Biochemist: A tryptophan sits on a strand of the bacterial transcriptional regulator MraZ, near aliphatic side chains and a helix bearing acidic ones. That is our nanobody's site.

The target sequence is: MLMSGSENNAPVYYNSLYRHGVDDKRRLQIPAKWRSASEEAFTVILWPNGARRDAYLLVLPPEPMQALIAKLKSMPYSDPTADSLRRLLGKKSDQVSVDKSGRICLPEMITKAAGIEKEAVLVGSWDRFEIWNPERYEQASVVDDALAAEAFKLI

The starting nanobody is: QVQLQESGGGLVQAGGSLRLSCAASGRTDGINIIGWFRQAPGTEREFVAAIDAGDGSTYYADSVKGRFTISIDKAKNTVYLQMNSLKPEDTAVYYCAARVVSGLGYASYYWGQGTQVTVSS

Predicted complex (target, then binder):
């Protein structure tokens, strides 16, 4: 057994904030620290944020995606709200893989809905990351920044 | 989705008072923080006050502490900002904002359309 194989399967922690350009084929550079040699596909989900034109892209590696799937399965099928949620998340998501150059190709329809054009903000959130329109991210971060002192009291 | 509707803005003389309301509707049970921000022309949007929808803890910017009071009526899903001892520098558009967190920890941020507060000398 090779020790490098075990090291290559170590958990990836998604931290830091990056600003990268998005090219005309919707390719976006993924930071090297966020890539694993055993990297499987990411699930990209259009996540609601304010009015429908203020959404962002939630990007889940396999493990958090399994948690979301388990949550969806746990809700009663007969609950019409839960049933609508399963369909909405299914149609507002796609899988992407990192190419040889370290980029992902963002899915067209949900990327447009997230307002991502020439530039994106990538925000790590430990077990997942998010891709934002820069202006939308700035508005969202105002809320988090204002509460930072109180938020740190939780840990 | 959550919709936020502000009301209660207007023109008031320095030293006066106003009470702003923010009515939240839609899927409100995930709101964990709701509060007020303001923006004067040519400035960045700044924090004013917020309340934790779960435990009622309140947070204030230093510039308004002692003059403004935030409160929540959970039955009406409405947050209030009582603004006393108003100063011309309090003149701004006041926005209600809410953070909604899903059961798996994914956040969404909602903003109202804003209400104008003008404090004249």
């Amino acid at each position: 057994m090779l020790m490098s194989g075990s090291e290559n399967n170590a958990p990836v922690y998604y931290n830091s904030l990056y600003r990268h350009g998005v090219d005309d084929k919707r390719r976006l550079q993924i930071p090297a620290k966020w890539r694993s040699a055993s990297e499987e596909a990411f699930t990209v989900i259009l996540w609601p944020n304010g009015a429908r034109r203020d959404a962002y892209l939630l990007v889940l590696p396999p493990e958090p995606m399994q948690a979301l799937i388990a949550k969806l399965k746990s809700m009663p099928y007969s609950d019409p709200t839960a049933d609508s949620l399963r369909r909405l998340l299914g149609k507002k998501s796609d899988q992407v893989s990192v190419d040889k150059s370290g980029r992902i190709c963002l899915p067209e329809m949900i990327t447009k809905a997230a307002g991502i054009e020439k530039e994106a903000v990538l925000v790590g959130s430990w077990d997942r990351f998010e891709i934002w329109n820069p202006e939308r991210y700035e508005q969202a971060s105002v809320v988090d920044d204002a509460l930072a002192a109180e938020a740190f009291k939780l840990i | 989705q959550v919709q936020l509707q502000e009301s209660g803005g207007g023109l008031v003389q320095a030293g006066g008072s106003l009470r702003l309301s923010c009515a939240a509707s839609g899927r409100t049970d995930g709101i964990n923080i709701i509060g007020w921000f303001r923006q004067a022309p040519g400035t960045e949007r700044e924090f004013v006050a917020a309340i934790d929808a779960g435990d009622g803890s309140t947070y204030y910017a230093d510039s308004v502490k002692g003059r403004f009071t935030i409160s929540i009526d959970k039955a009406k899903n409405t947050v209030y900002l009582q603004m006393n001892s108003l100063k011309p520098e309090d003149t701004a558009v006041y926005y209600c904002a809410a953070r909604v967190v899903s059961g798996l920890g994914y956040a969404s941020y909602y903003w109202g359309q804003g209400t104008q507060v003008t404090v004249s000398s």

Structural biologist: Every structure and binding change here is computed, not measured. Numbering runs sequentially along each chain, without an antibody scheme. Mutated residues are the binder's; their contact partners are the target's.

Biochemist: In CDR3, Tyr106 lies against Trp47, Leu58, Leu60 and Arg128, while Ala107 hydrogen-bonds through its backbone to Tyr56. Would p.Tyr106Glu + p.Ala107Val strengthen the grip?

Structural biologist: No, the predicted grip weakens greatly, with no reliable pose. A carboxylate probably suits that greasy patch poorly, though valine may contribute.

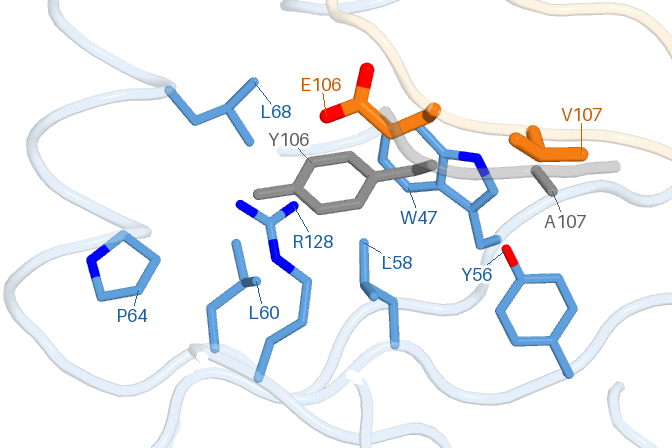
Mutations p.Tyr106Glu + p.Ala107Val near Trp47, Tyr56 and Leu58, with old side chains gray, new ones orange and target residues blue. Only one of the repeated predictions is pictured each time, with dashes for its possible hydrogen bonds; some don't hold up in repeat predictions, and the text doesn't count them.

Biochemist: CDR3's Tyr110 rests on Gly50. Up, down or flat after p.Tyr110Gly?

Structural biologist: Predicted binding is far down, and placement is uncertain. Glycine removes the ring and may loosen the loop.

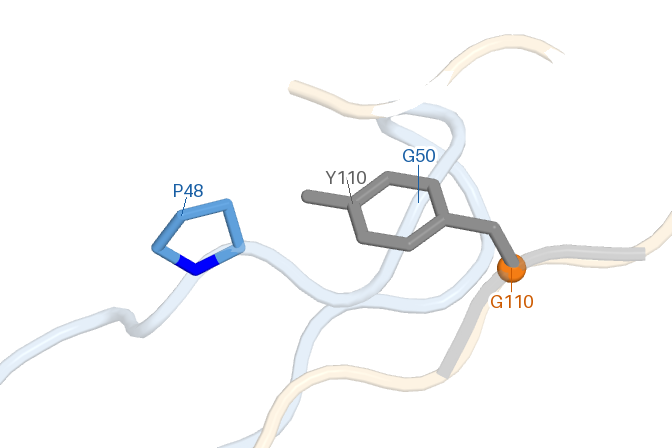
Mutation p.Tyr110Gly near Pro48 and Gly50.

Biochemist: Does p.Tyr106Phe + p.Tyr110Gly, changing the rings against Trp47 and Gly50, weaken or strengthen association?

Structural biologist: It weakens predicted association, though less than p.Tyr110Gly alone. Phenylalanine may suit the leucine patch, but without a trustworthy pose that remains tentative.

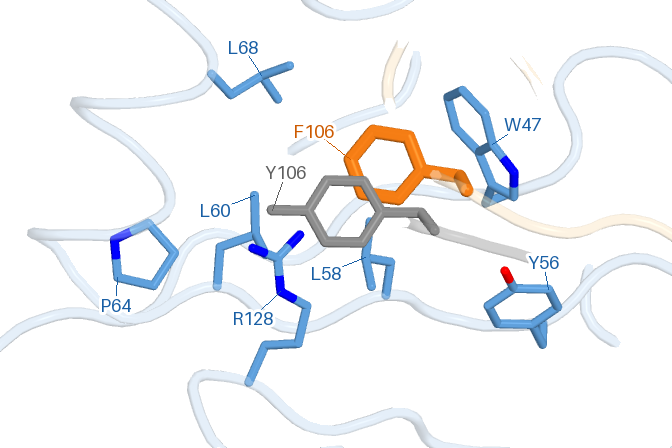
Mutation p.Tyr106Phe near Trp47, Leu58 and Leu60.

Biochemist: Arg99, also in CDR3, forms a salt bridge with Asp144. Would p.Arg99Asp count as affinity-maturing?

Structural biologist: No, predicted affinity erodes sharply, and no clear pose emerges. Facing aspartate with aspartate presumably turns attraction into repulsion.

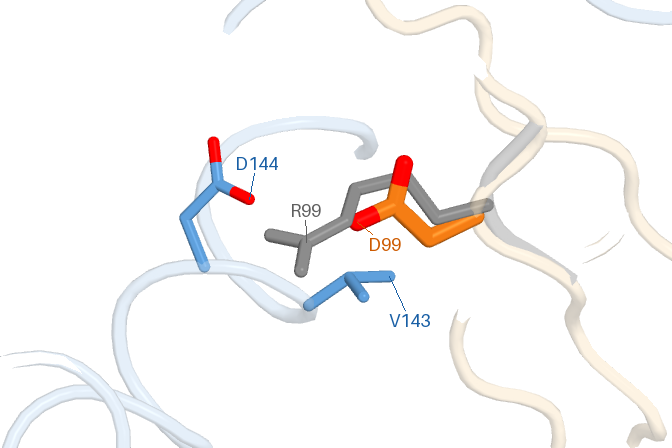
Mutation p.Arg99Asp, laid onto the earlier design's pose, near Val143 and Asp144.

Biochemist: Near Tyr106 and its leucine patch, Ser108 hydrogen-bonds to Trp47 and the Pro48 backbone. Should I expect p.Tyr106Asn + p.Ser108Leu to boost binding?

Structural biologist: No, expect a steep decline, with docking unresolved. Losing either the ring's packing or the serine hydroxyl could be responsible.

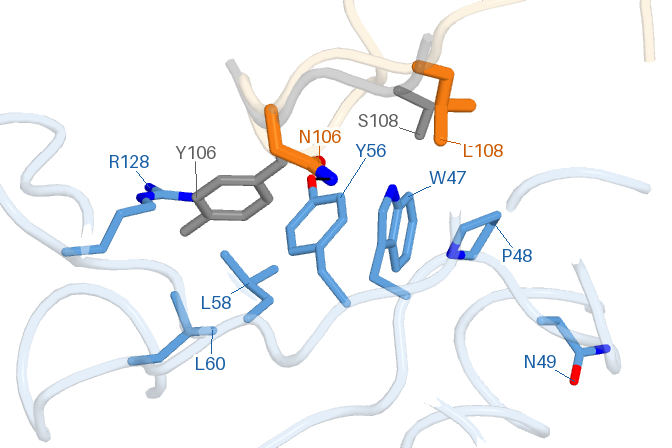
Mutations p.Tyr106Asn + p.Ser108Leu near Trp47, Pro48 and Leu58.

Biochemist: CDR1's Ile33 touches Leu147, CDR3's Gly103 has no steady partner, and Ala107 bonds to Tyr56. Would p.Ile33Val + p.Gly103Ser + p.Ala107Tyr tighten the hold?

Structural biologist: No, the modelled hold is much weaker. With three mutations and no dependable pose, the cause is unclear.

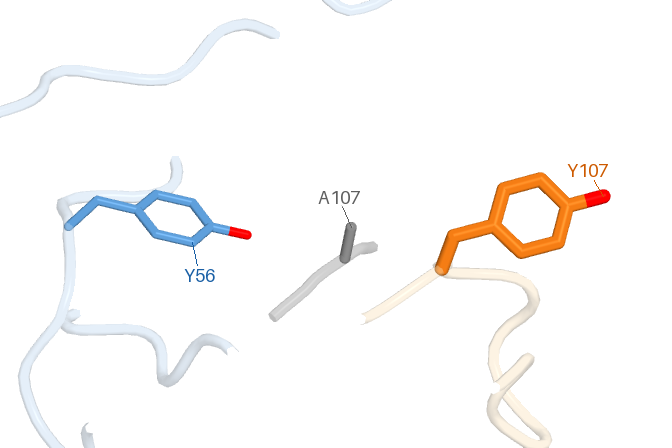
Mutation p.Ala107Tyr near Tyr56.

Biochemist: CDR3's Ser102 grazes Trp47, and Tyr110 covers Gly50. Which way does binding go with p.Ser102Glu + p.Tyr110Gly?

Structural biologist: Far down in the prediction, with no settled placement. The glycine is similarly costly alone, so we learn little about glutamate.

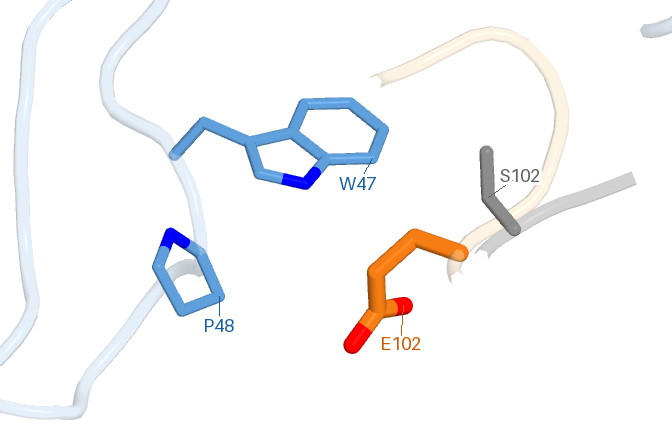
Mutation p.Ser102Glu near Trp47 and Pro48.

Biochemist: Tyr106 covers the leucine patch. CDR3's Tyr109 nestles among Asn49, Trp132, Ala140, Val143 and Asp144, hydrogen-bonding to Asp144 and, through its backbone, to Asn49 and Gly50. Does p.Tyr106Gly + p.Tyr109Ser weaken or strengthen association?

Structural biologist: It greatly weakens computed association, leaving no credible pose. Removing both rings probably strips away much of the buried surface.

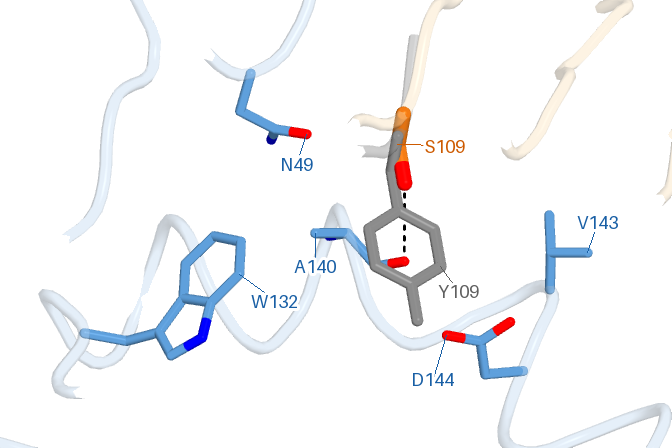
Mutation p.Tyr109Ser near Trp132, Val143 and Asp144.

Biochemist: Would p.Ile33Val + p.Arg99Gln, at the contacts with Leu147 and Asp144, mature affinity?

Structural biologist: No, predicted affinity falls heavily, and the pose is uncertain. Neutral glutamine cannot form the salt bridge, a plausible cause, although valine accompanies it.

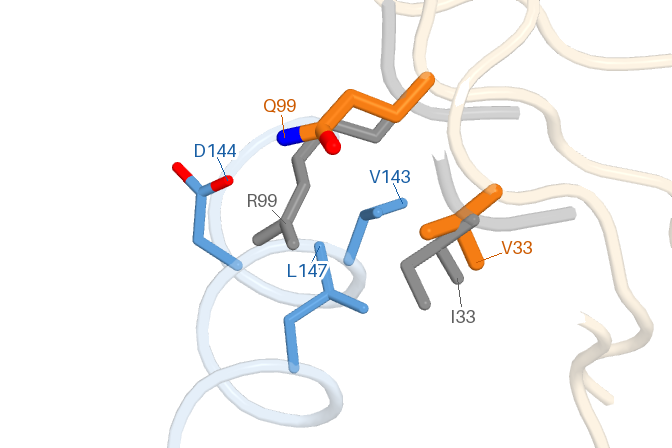
Mutations p.Ile33Val + p.Arg99Gln near Asp144 and Leu147.

Biochemist: Should I expect a boost from p.Ser108Leu alone, where serine bonds to Trp47 and Pro48?

Structural biologist: No, expect a large decline, without a convincing pose. Leucine lacks the hydroxyl and may crowd this spot. The starting design remains the parent sequence.

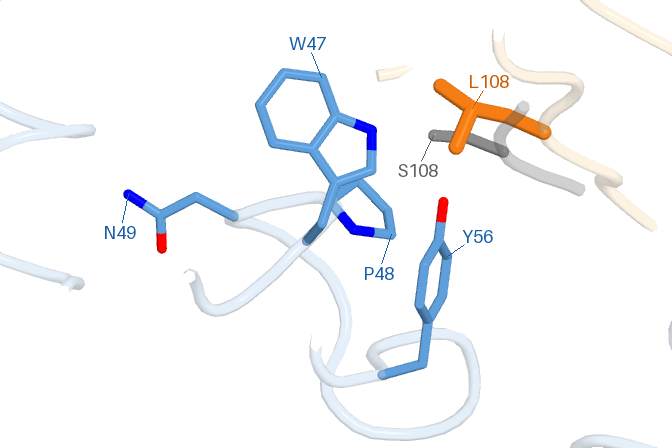
Mutation p.Ser108Leu near Trp47 and Pro48.

Biochemist: Ser102 brushes Trp47, Gly103 lacks a steady partner, and Ala107 bonds to Tyr56. Would p.Ser102Thr + p.Gly103Glu + p.Ala107Arg strengthen the grip?

Structural biologist: Yes, predicted binding strengthens, and this mutant becomes the parent sequence. Glu103 forms a salt bridge with Lys71, and Arg107 forms one with Asp144 while keeping its Tyr56 bond. Thr102 still only brushes Trp47, and the binder's Leu104 gains a backbone hydrogen bond to Arg128. Matching charges probably helps, but no mutation is isolated.

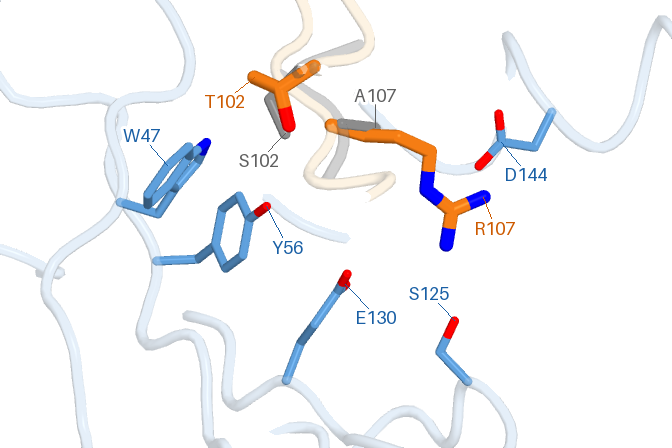
Mutations p.Ser102Thr + p.Ala107Arg near Trp47, Tyr56 and Asp144.

Biochemist: Arg99 pairs with Asp144. Up, down or flat after p.Arg99Lys?

Structural biologist: Up, by prediction, so lysine joins the parent sequence. The salt bridge persists. Elsewhere, the binder's Leu104 gains contact with Lys71 and Arg107 hydrogen-bonds to Ser125, while its Tyr59 loses Leu147. Positive charge seems important here, and the smaller lysine tip may let neighbours settle.

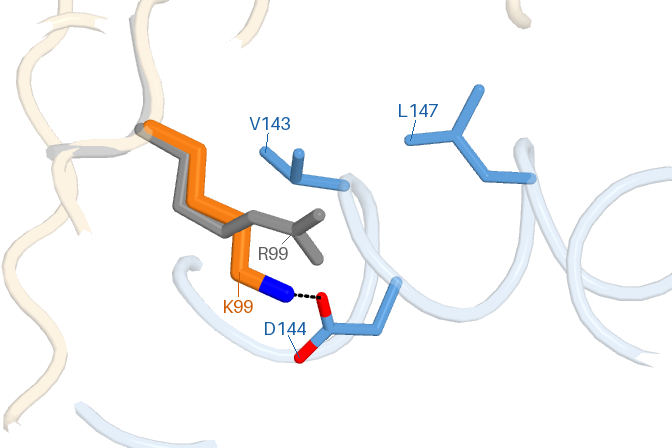
Mutation p.Arg99Lys near Val143 and Asp144.

Biochemist: Does p.Ile33Val alone, against Leu147, weaken or strengthen association?

Structural biologist: Neither, in the model, and the parent sequence keeps isoleucine. Valine still reaches Leu147, so the missing carbon apparently matters little. That points toward its companions in the earlier mutants, though the background differs.

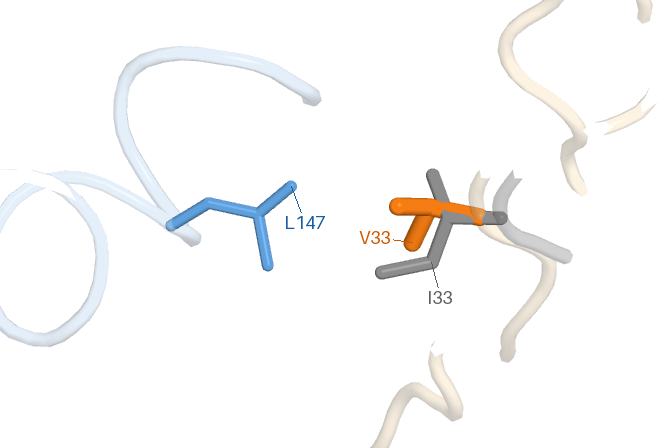
Mutation p.Ile33Val near Leu147.

Biochemist: CDR2's Tyr59 leans on Glu150. Arg107 now bonds to Tyr56 and Ser125 and pairs with Glu130, while Tyr109 sits between Trp132 and Asp144. Would p.Tyr59Leu + p.Arg107Trp + p.Tyr109Met mature affinity?

Structural biologist: No, computed affinity erodes badly. Leu59 touches Leu147 instead. Trp107 keeps the Tyr56 bond, hydrogen-bonds to Glu130 and meets Trp132 and Ala140, but loses Ser125 and the salt bridge. Met109 retains only Ala140 and Val143. New nonpolar contacts apparently cannot repay the lost polar bonds and tyrosine packing.

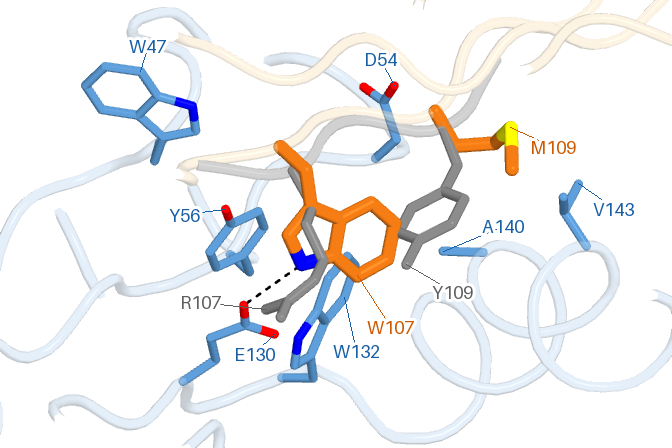
Mutations p.Arg107Trp + p.Tyr109Met near Glu130, Trp132 and Val143.

Biochemist: Should I expect p.Tyr59Arg, replacing the ring against Glu150, to boost binding?

Structural biologist: Yes, a boost is predicted, and arginine enters the parent sequence. It also lies against Glu150, without a salt bridge, so contacts don't explain the gain. General attraction to this acidic helix is a possibility.

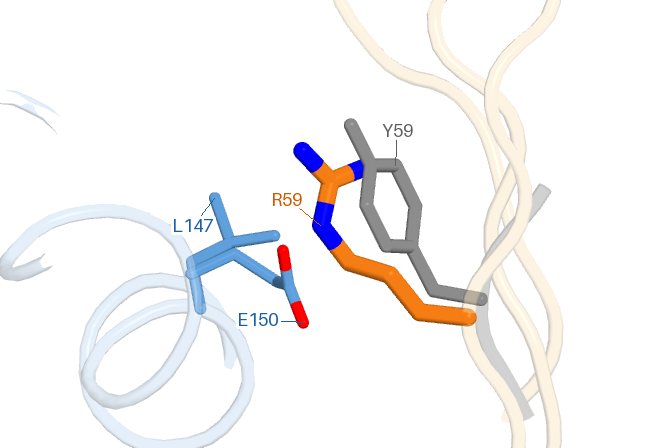
Mutation p.Tyr59Arg near Leu147 and Glu150.

Biochemist: Ala97, at CDR3's base, skims Val143. Tyr106 now touches Trp47, Leu58, Leu60 and Leu68, and Tyr109 still spans Trp132 to Asp144. Would p.Ala97Ile + p.Tyr106Val + p.Tyr109His strengthen the grip?

Structural biologist: No, the predicted grip is far weaker. Ile97 reaches Leu147, but Val106 loses Leu60 and Leu68. His109 keeps the hydrogen bonds yet loses packing against Trp132 and Asp144. The binder's Arg107 gains an Asp144 salt bridge and loses Ser125. The smaller side chains at 106 and 109 probably underfill their sites.

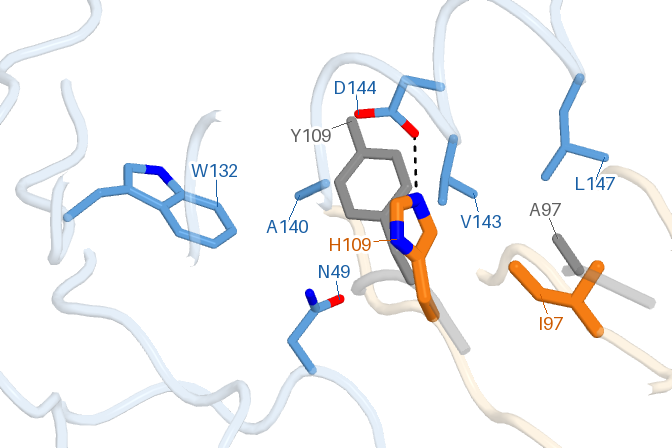
Mutations p.Ala97Ile + p.Tyr109His near Trp132, Asp144 and Leu147.

Biochemist: Ile33 touches Leu147, and CDR3's Val101 has no lasting partner. Up, down or flat after p.Ile33Phe + p.Val101Thr?

Structural biologist: Predicted binding is up, and both are kept. Phe33 spans Val143 and Leu147, while Thr101 still makes no steady contact. Broader hydrophobic coverage is a plausible reason, though threonine could act indirectly.

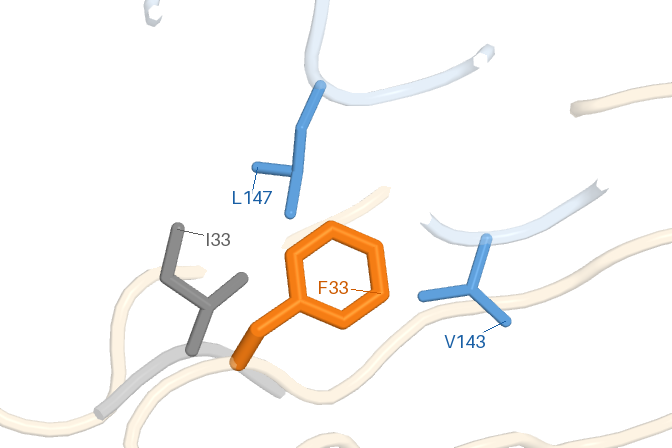
Mutation p.Ile33Phe near Val143 and Leu147.

Biochemist: Which design comes out best overall?

Structural biologist: That last mutant, carrying p.Ile33Phe + p.Tyr59Arg + p.Arg99Lys + p.Val101Thr + p.Ser102Thr + p.Gly103Glu + p.Ala107Arg. Its predicted binding is far better than the start's, with a confidently modelled interface.

Its sequence is: QVQLQESGGGLVQAGGSLRLSCAASGRTDGINFIGWFRQAPGTEREFVAAIDAGDGSTRYADSVKGRFTISIDKAKNTVYLQMNSLKPEDTAVYYCAAKVTTELGYRSYYWGQGTQVTVSS

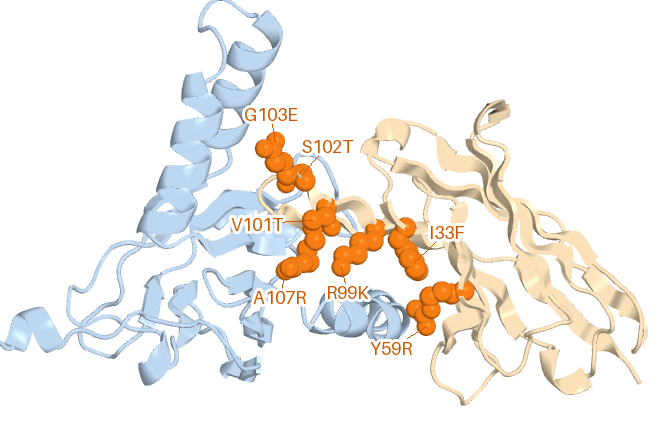
The whole final complex, target pale blue and binder pale orange, with side chains differing from the start as orange spheres.

Biochemist: So what does MraZ want from a binder?

Structural biologist: The predictions favor a large aromatic at binder position 106, over the target's Trp47 and leucines, and tyrosine at 109, packing against Trp132 and bonding to Asp144. They favor keeping Ser108 for its Trp47 hydrogen bond, and Tyr110, although its role is less clear.

Around that core they favor complementary charges: lysine at 99 facing Asp144, arginine at 59 beside Glu150 and, supported only in combination, glutamate at 103 for Lys71 and arginine at 107 for Glu130. The target's helical face from Val142 to Leu147 takes hydrophobic cover from the binder's Phe33 and framework Phe37, Phe47 and Trp111.

They disfavor losing the positive charge at 99, leucine at 108, glycine at 110, and combinations that replace the ring at 106 or 109 with something smaller.